The target is an EthD domain-containing protein.

Target sequence: MNSMPKYLLMALALISLIACKTSQVSTTPSPAAGMFKVAILYPNGDDKTFDMDYYEKKHMPMVAGHLGSNLKFYEIDKGTAGRTPADKVPFVAIGYFYISDVAEYNKAIAQNRDAIIGDIKNYTNIQPVINISEIRQVVGNNTK

Starting binder sequence: MMTYEEAKAELDRRMREIDELFEELMEANPGNEEAQVALNHFYQQASLDYAFALWELEKEDQQ

Computed backbone of the complex, before any changes:
């Protein structure tokens, strides 16, 4: 009789701990509808160069630092194929920023414009093309 | 034929005019998010155009 309240309290604590763990948000970044996607595209061409190592290790981390908590995650893509095997890949590289607030993104870019744009010559002679889009849907392959 | 200094001064003057126009149009459109997004996109493109034009000019001057 006297030991039952102790085990009941321990069981309630374990249930609370389990409920807390099961309610934790995943730490794996993923795109979601309502996020915005900033694409920084580097078009291929004659006499174009791109230092991927600098982009990965220096430029993109610096920009991400300026974007702060508005940035949910980013991707760095290397172009591997185009429309045909005979064509050059259309984009040497693409950077993607996944953000929640376009106005805060614009503010961060404007406040750090000289640092961000001025660093481009350190890794490429390609003028990037920039596109901002809203993620409307994310559809997985859930069907069997 | 423009010298390097004259060409750079012209680029700087044009960019300064763009800076002033951007600020004026942003102030004229408070709370208009669609207009401000378009203005910020234009301004970023203009800033890239300026940077790449300046670097091309510097490359030619080094020859």
């Amino acid at each position: 009789m006297n030991s039952m309240p102790k085990y009941l309290l321990m069981a309630l604590a374990l249930i609370s701990l389990i409920a807390c763990k099961t309610s934790q948000v995943s730490t794996t970044p993923s795109p979601a509808a309502g996020m915005f996607k900033v694409a920084i595209l580097y078009p291929n061409g004659d006499d174009k160069t791109f230092d991927m190592d600098y982009y990965e290790k220096k430029h993109m981390p610096m920009v991400a630092g300026h974007l702060g908590s508005n940035l949910k995650f980013y991707e760095i893509d290397k172009g591997t194929a185009g429309r045909t095997p005979a064509d050059k890949v259309p984009f040497v590289a693409i950077g993607y920023f996944y953000i929640s607030d376009v106005a805060e993104y614009n503010k961060a870019i404007a406040q750090n414009r000289d640092a961000i744009i001025g660093d481009i010559k350190n890794y490429t002679n390609i003028q990037p093309v920039i596109n901002i889009s809203e993620i409307r849907q994310v559809v997985g392959n859930n069907t069997k | 034929m423009m010298t390097y200094e004259e060409a750079k001064a012209e680029l700087d003057r044009r960019m300064r005019e763009i800076d002033e126009l951007f600020e004026e149009l942003m102030e004229a459109n408070p709370g208009n998010e669609e207009a401000q997004v378009a203005l910020n996109h234009f301004y970023q493109q203009a800033s890239l155009d300026y940077a790449f034009a300046l670097w091309e000019l510097e490359k030619e001057d080094q020859q």

Every structure and binding effect described here is predicted by computation rather than measured.

The first mutant carries p.Leu48Phe and p.Ala51Gly in binder helix 2. Leu48 rests against target Ile117, Gln127, Pro128 and Ile130, while Ala51 grazes Ile117. The mutant is predicted to associate far less readily than the starting binder, which remains the working design. No reliable complex emerges; the ring may crowd the site, or glycine may loosen the helix.

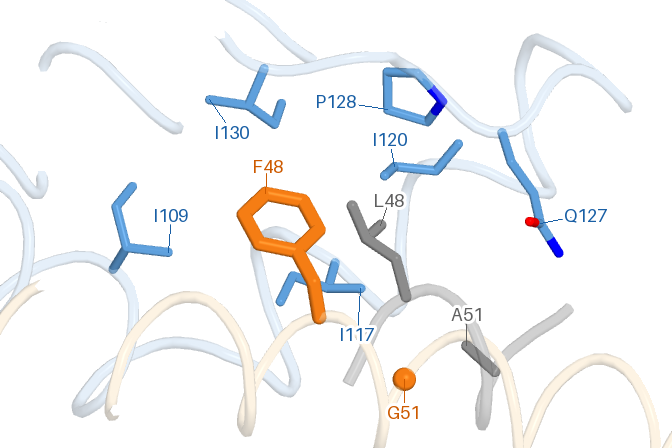
Binder swaps p.Leu48Phe and p.Ala51Gly (old side chains gray, new orange) beside target Ile117, Pro128 and Ile130 (blue). Dashes in these pictures mark polar contacts in a single prediction; the discussion ignores those that don't recur across predictions.

The next mutant combines p.Tyr43Arg, p.Leu48Pro and p.Asp49Asn. Besides Leu48, it replaces two hydrogen-bonding residues: binder Tyr43 pairs with target Arg113, and Asp49 with target Gln127. Against the working design, these swaps are predicted to leave a far poorer binder. Its placement is uncertain, plausibly because proline disrupts helix 2 or arginine repels Arg113.

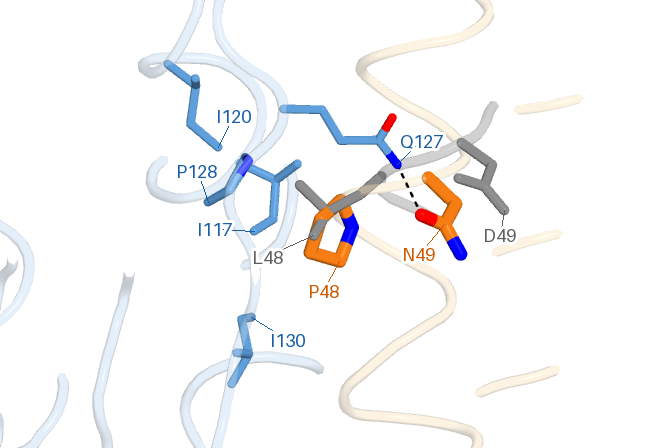
Swaps p.Leu48Pro and p.Asp49Asn near target Gln127, Pro128 and Ile130.

The single swap p.Phe52Ala removes a helix 2 ring lying against target Ile120 and the loop from Asn125 to Pro128. According to the prediction, it makes the binder far worse at holding the target. No dependable binding mode remains, suggesting that the ring's broad nonpolar surface is an anchor.

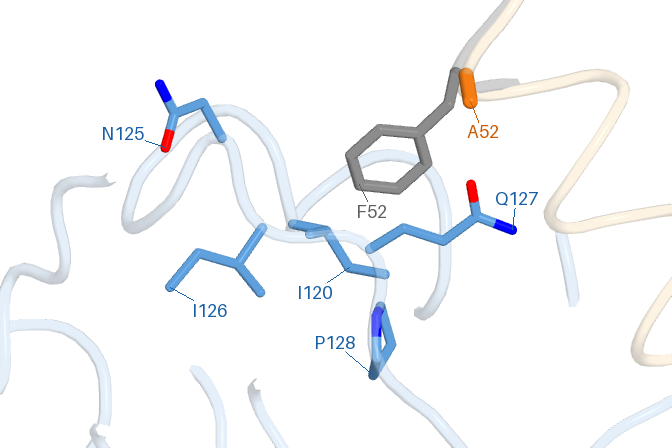
Swap p.Phe52Ala, overlaid on the earlier pose, with target Ile120 and Asn125 to Pro128.

Another mutant pairs p.Phe52Leu at that loop contact with p.Trp55Met, where the binder's tryptophan meets target Ile120 and Lys121. It is predicted to associate much less readily and cannot be placed reliably. Both replacements are hydrophobic, so aromatic size or shape probably matters at one or both positions.

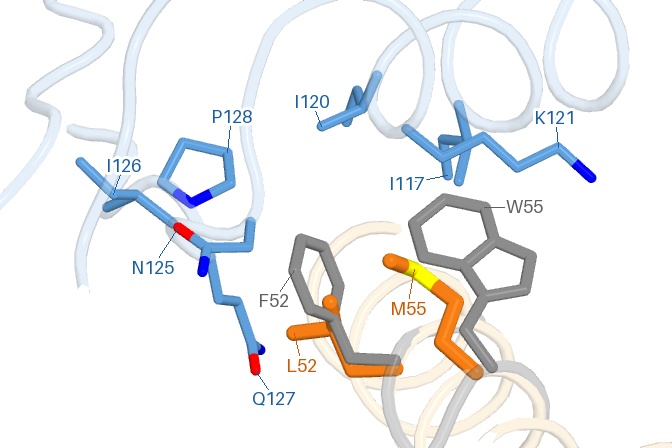
Swaps p.Phe52Leu and p.Trp55Met, overlaid on the earlier pose, with target Ile120, Lys121 and Pro128.

The swaps p.Asp49Lys and p.Phe52His change two binder residues that touch target Gln127. Against the working design, the expected result is a far poorer binder. Its contacts are unresolved, and either the charge reversal or the more polar ring could be responsible.

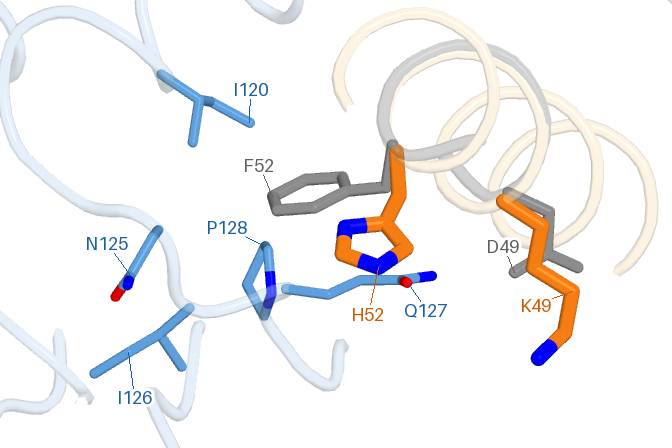
Swaps p.Phe52His and p.Asp49Lys, overlaid on the earlier pose, with target Ile120 and Gln127.

Together, p.Tyr43Ala and p.Phe52Pro remove the rings facing target Arg113 and the target loop, respectively. In the prediction, the binder becomes far worse at holding the target. It finds no convincing position, perhaps because of lost packing, a helix distorted by proline, or both.

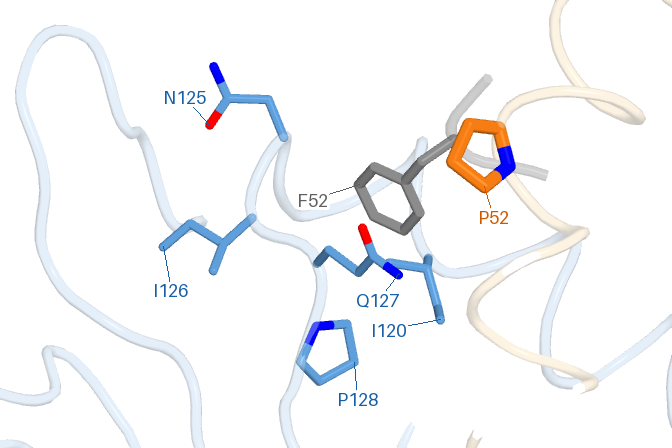
Swap p.Phe52Pro beside target Ile120 and Asn125 to Pro128.

The swap p.Leu48Tyr replaces the leucine that meets target Ile117, Gln127, Pro128 and Ile130. This mutant is predicted to associate far less readily. Tyrosine keeps those partners and adds target Ile120, so the contacts do not explain the loss. A bulky ring with a hydroxyl may fit this largely nonpolar patch poorly.

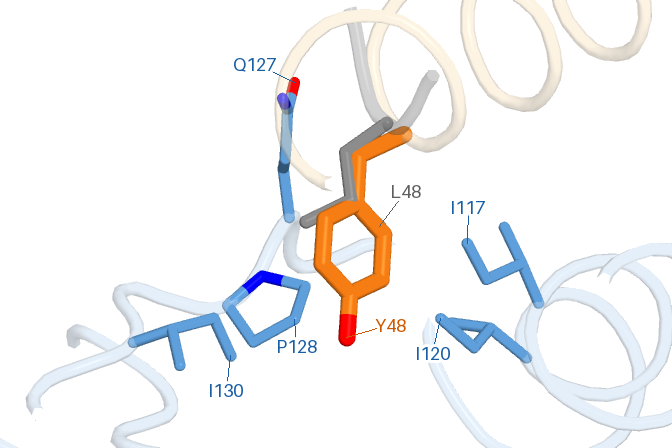
Swap p.Leu48Tyr among target Ile117, Ile120, Pro128 and Ile130.

In binder helix 1, p.Asp19Trp replaces an aspartate that forms a salt bridge with target Arg113. Predicted binding is essentially unchanged, and the starting sequence remains the working design. Tryptophan makes no lasting target contact, suggesting that the bridge contributes little in this setting.

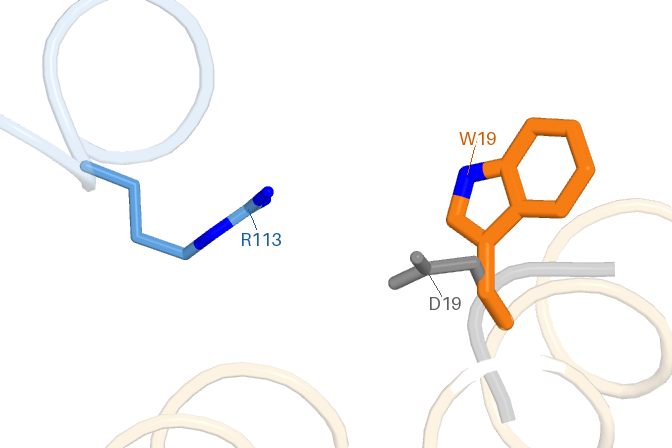
Swap p.Asp19Trp with target Arg113.

In helix 2, p.Ser47Trp enlarges a residue that lies against target Arg113. According to the prediction, it makes the binder better at holding the target, and the mutant becomes the working design. Trp47 has the same partner but may offer the arginine's long side chain more nonpolar surface than serine does.

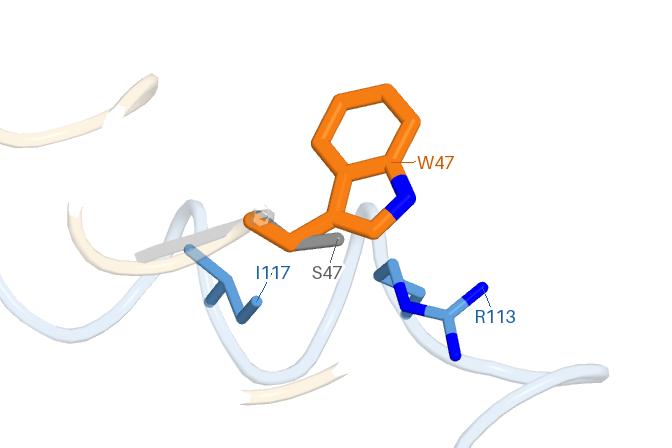
Swap p.Ser47Trp beside target Arg113 and Ile117.

One helical turn away, p.Gln44Ser shortens a side chain touching target Ile130. The mutant is predicted to associate far less readily than the working design. Ser44 hydrogen-bonds to the backbone of target Ala110, while binder His41 loses its packing and hydrogen bond with Ile130. Contacts gained elsewhere apparently cannot offset the reduced coverage of Ile130.

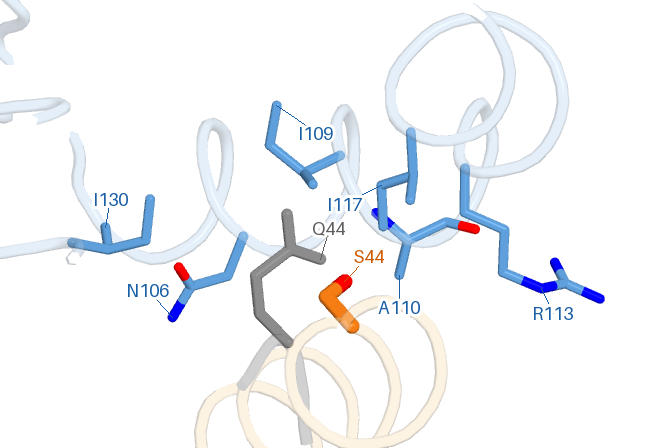
Swap p.Gln44Ser with target Ala110, Arg113 and Ile130.

The next mutant combines p.Glu33Gln, p.Val37Ile and p.Gln44Phe along helix 2. Binder Glu33 sits near the like-charged target Asp101, Val37 touches target Val102, and Gln44 meets target Ile130. Against the working design, these swaps are predicted to give a better binder, and all are carried forward.

Gln33 and Ile37 reach target Ala103, and the Ile37 backbone hydrogen-bonds to target Asn106. Phe44 spreads across target Ile109, Arg113, Ile117 and Ile130. Reduced repulsion and wider hydrophobic packing may both help, but their effects cannot be separated.

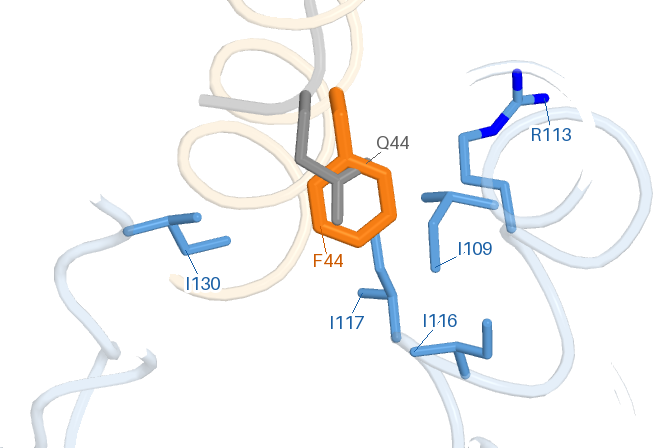
Swap p.Gln44Phe among target Ile109, Arg113, Ile117 and Ile130.

The swaps p.Ile37Arg, p.Leu48Glu and p.Phe52Met alter residues whose target partners include Val102, Ile130 and Ile120, respectively. The modelled binder is far worse at holding the target, with no trustworthy bound arrangement. Placing charges on nonpolar surfaces is probably costly, as is losing the Phe52 ring.

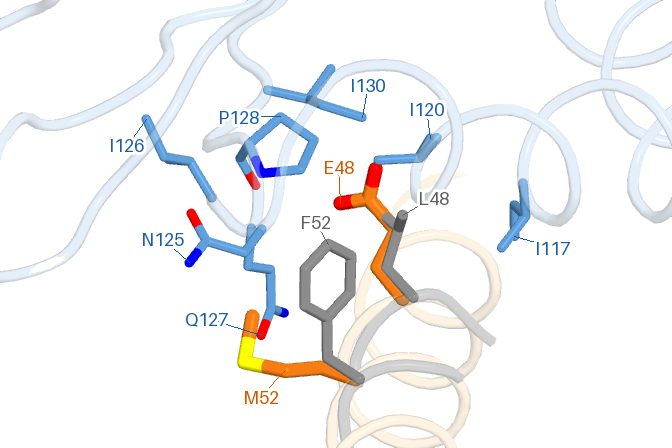
Swaps p.Phe52Met and p.Leu48Glu, overlaid on the earlier pose, with target Ile120, Pro128 and Ile130.

The swap p.Phe44Tyr adds a hydroxyl to the ring contacting target Ile109, Arg113, Ile117 and Ile130. The mutant is predicted to associate about as readily as the working design, which keeps Phe44. Tyrosine has the same neighbors, so its hydroxyl seems tolerated without adding anything.

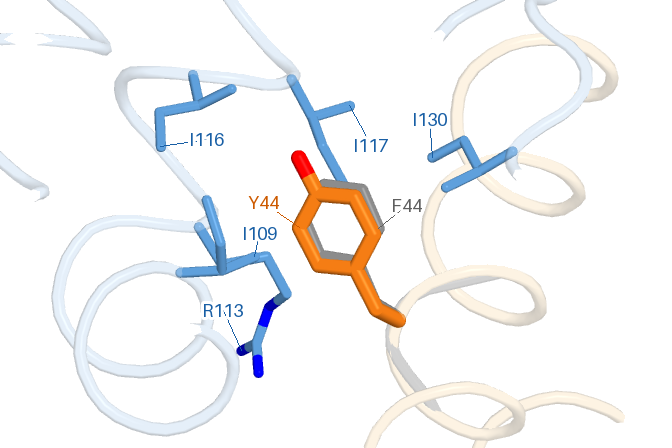
Swap p.Phe44Tyr among target Ile109, Arg113, Ile117 and Ile130.

Another mutant carries p.Asn40Arg, p.Tyr43Arg and p.Phe44Ser. Binder Asn40 meets target Asn106, Tyr43 now only brushes target Arg113, and Phe44 covers the target's isoleucine cluster. Against the working design, the predicted result is a far poorer binder. Arg40 adds contact with target Lys107, but Arg43 and Ser44 scarcely reach the target, and binder Leu48 loses Ile130. As with the earlier serine at position 44, poor hydrophobic coverage is plausible, though the added positive charges may contribute.

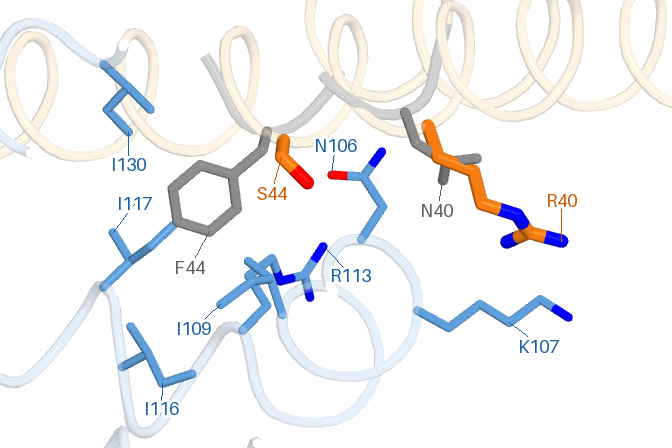
Swaps p.Phe44Ser and p.Asn40Arg with target Asn106, Lys107, Ile117 and Ile130.

The pair p.Phe44Met and p.Trp47Ala replaces the rings on the target's isoleucine cluster and Arg113, respectively. According to the prediction, it makes the binder better at holding the target, and both swaps enter the working design.

Met44 touches target Ile117 and Ile130, and Ala47 still meets Arg113. Binder helix 1 gains contacts: Met15 lies against Arg113, Asp19 forms a salt bridge with it, and Phe22 reaches target Asn106. Binder Gln33 and Ile37 lose target Ala103, and Ile37 loses its backbone hydrogen bond. Smaller nonpolar side chains may let helix 1 settle closer, although neither swap is tested alone.

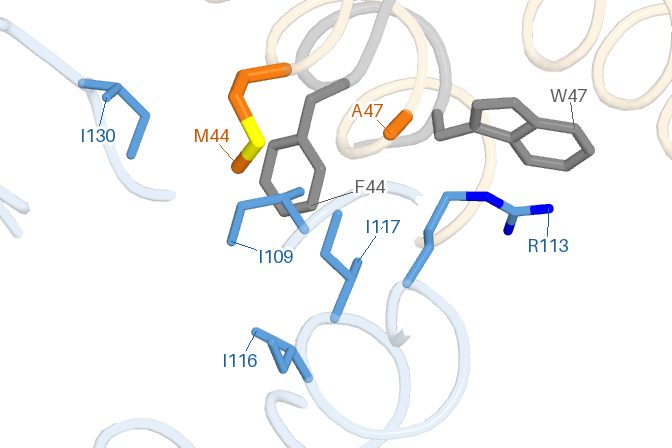
Swaps p.Phe44Met and p.Trp47Ala with target Arg113, Ile117 and Ile130.

The swaps p.Met15Thr, p.Gln33Phe and p.Tyr43Phe span both helices. Binder Met15 and Tyr43 touch target Arg113, the tyrosine also through a hydrogen bond, while Gln33 hydrogen-bonds to target Asp101 and the Val102 backbone. The mutant is predicted to associate far less readily. Thr15 and Phe43 make no persistent contact, Phe33 rests on target Ala103, and binder Phe22 and Met26 lose target Asn106. The missing hydrogen bonds and reduced helix 1 packing probably share the cost.

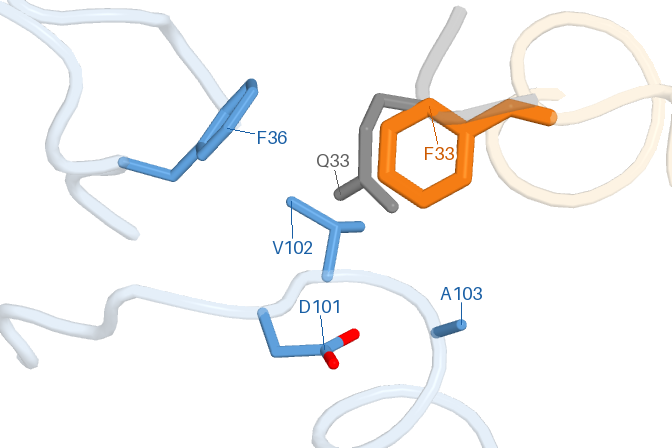
Swap p.Gln33Phe near target Phe36, Asp101, Val102 and Ala103.

A further mutant combines p.Ala47Ser, p.Phe52Ile and p.Glu58Leu in helix 2. Binder Ala47 touches target Arg113, Phe52 covers target Ile120 and the loop, and Glu58 has no consistent target partner. Against the working design, these swaps are predicted to leave a far poorer binder and are not kept. No reliable complex emerges, as with every other replacement of Phe52, making that swap the likeliest cause.

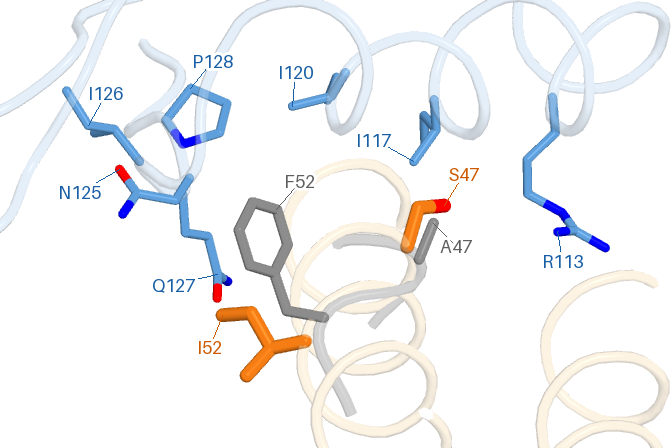
Swaps p.Phe52Ile and p.Ala47Ser, overlaid on the earlier pose, with target Arg113, Ile120 and Pro128.

The best design overall differs from the start by p.Glu33Gln, p.Val37Ile, p.Gln44Met and p.Ser47Ala. It is predicted to bind far better than the starting binder, and its interface is modelled with confidence.

Final binder sequence: MMTYEEAKAELDRRMREIDELFEELMEANPGNQEAQIALNHFYMQAALDYAFALWELEKEDQQ

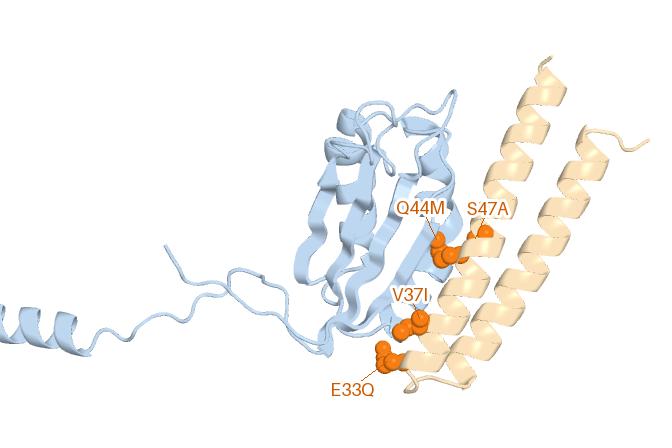
The whole final complex, with the target pale blue, the binder pale orange and side chains that differ from the start as orange spheres.

The predictions favor a binder with a closely fitted hydrophobic face on helix 2. Phe52 covers target Ile120 and the loop from Asn125 to Pro128, with Leu48 beside it on Pro128 and Ile130; single swaps support keeping both. Position 44 appears to need a sizable, mostly nonpolar side chain against target Ile117 and Ile130. Phenylalanine and tyrosine perform alike there, while Met44 with Ala47 outperforms Phe44 with Trp47.

Around this core, the evidence comes from combined swaps. The favored design places Trp55 against target Ile120 and Lys121, Ile37 against target Val102, and Met15 against target Arg113. It also keeps hydrogen bonds from binder Gln33, Tyr43 and Asp49 to target Asp101, Arg113 and Gln127, respectively. The predictions argue against replacing Phe52, putting an aromatic ring at position 48 or shrinking position 44 to serine, and, less directly, against prolines in helix 2 and new charges on its nonpolar face.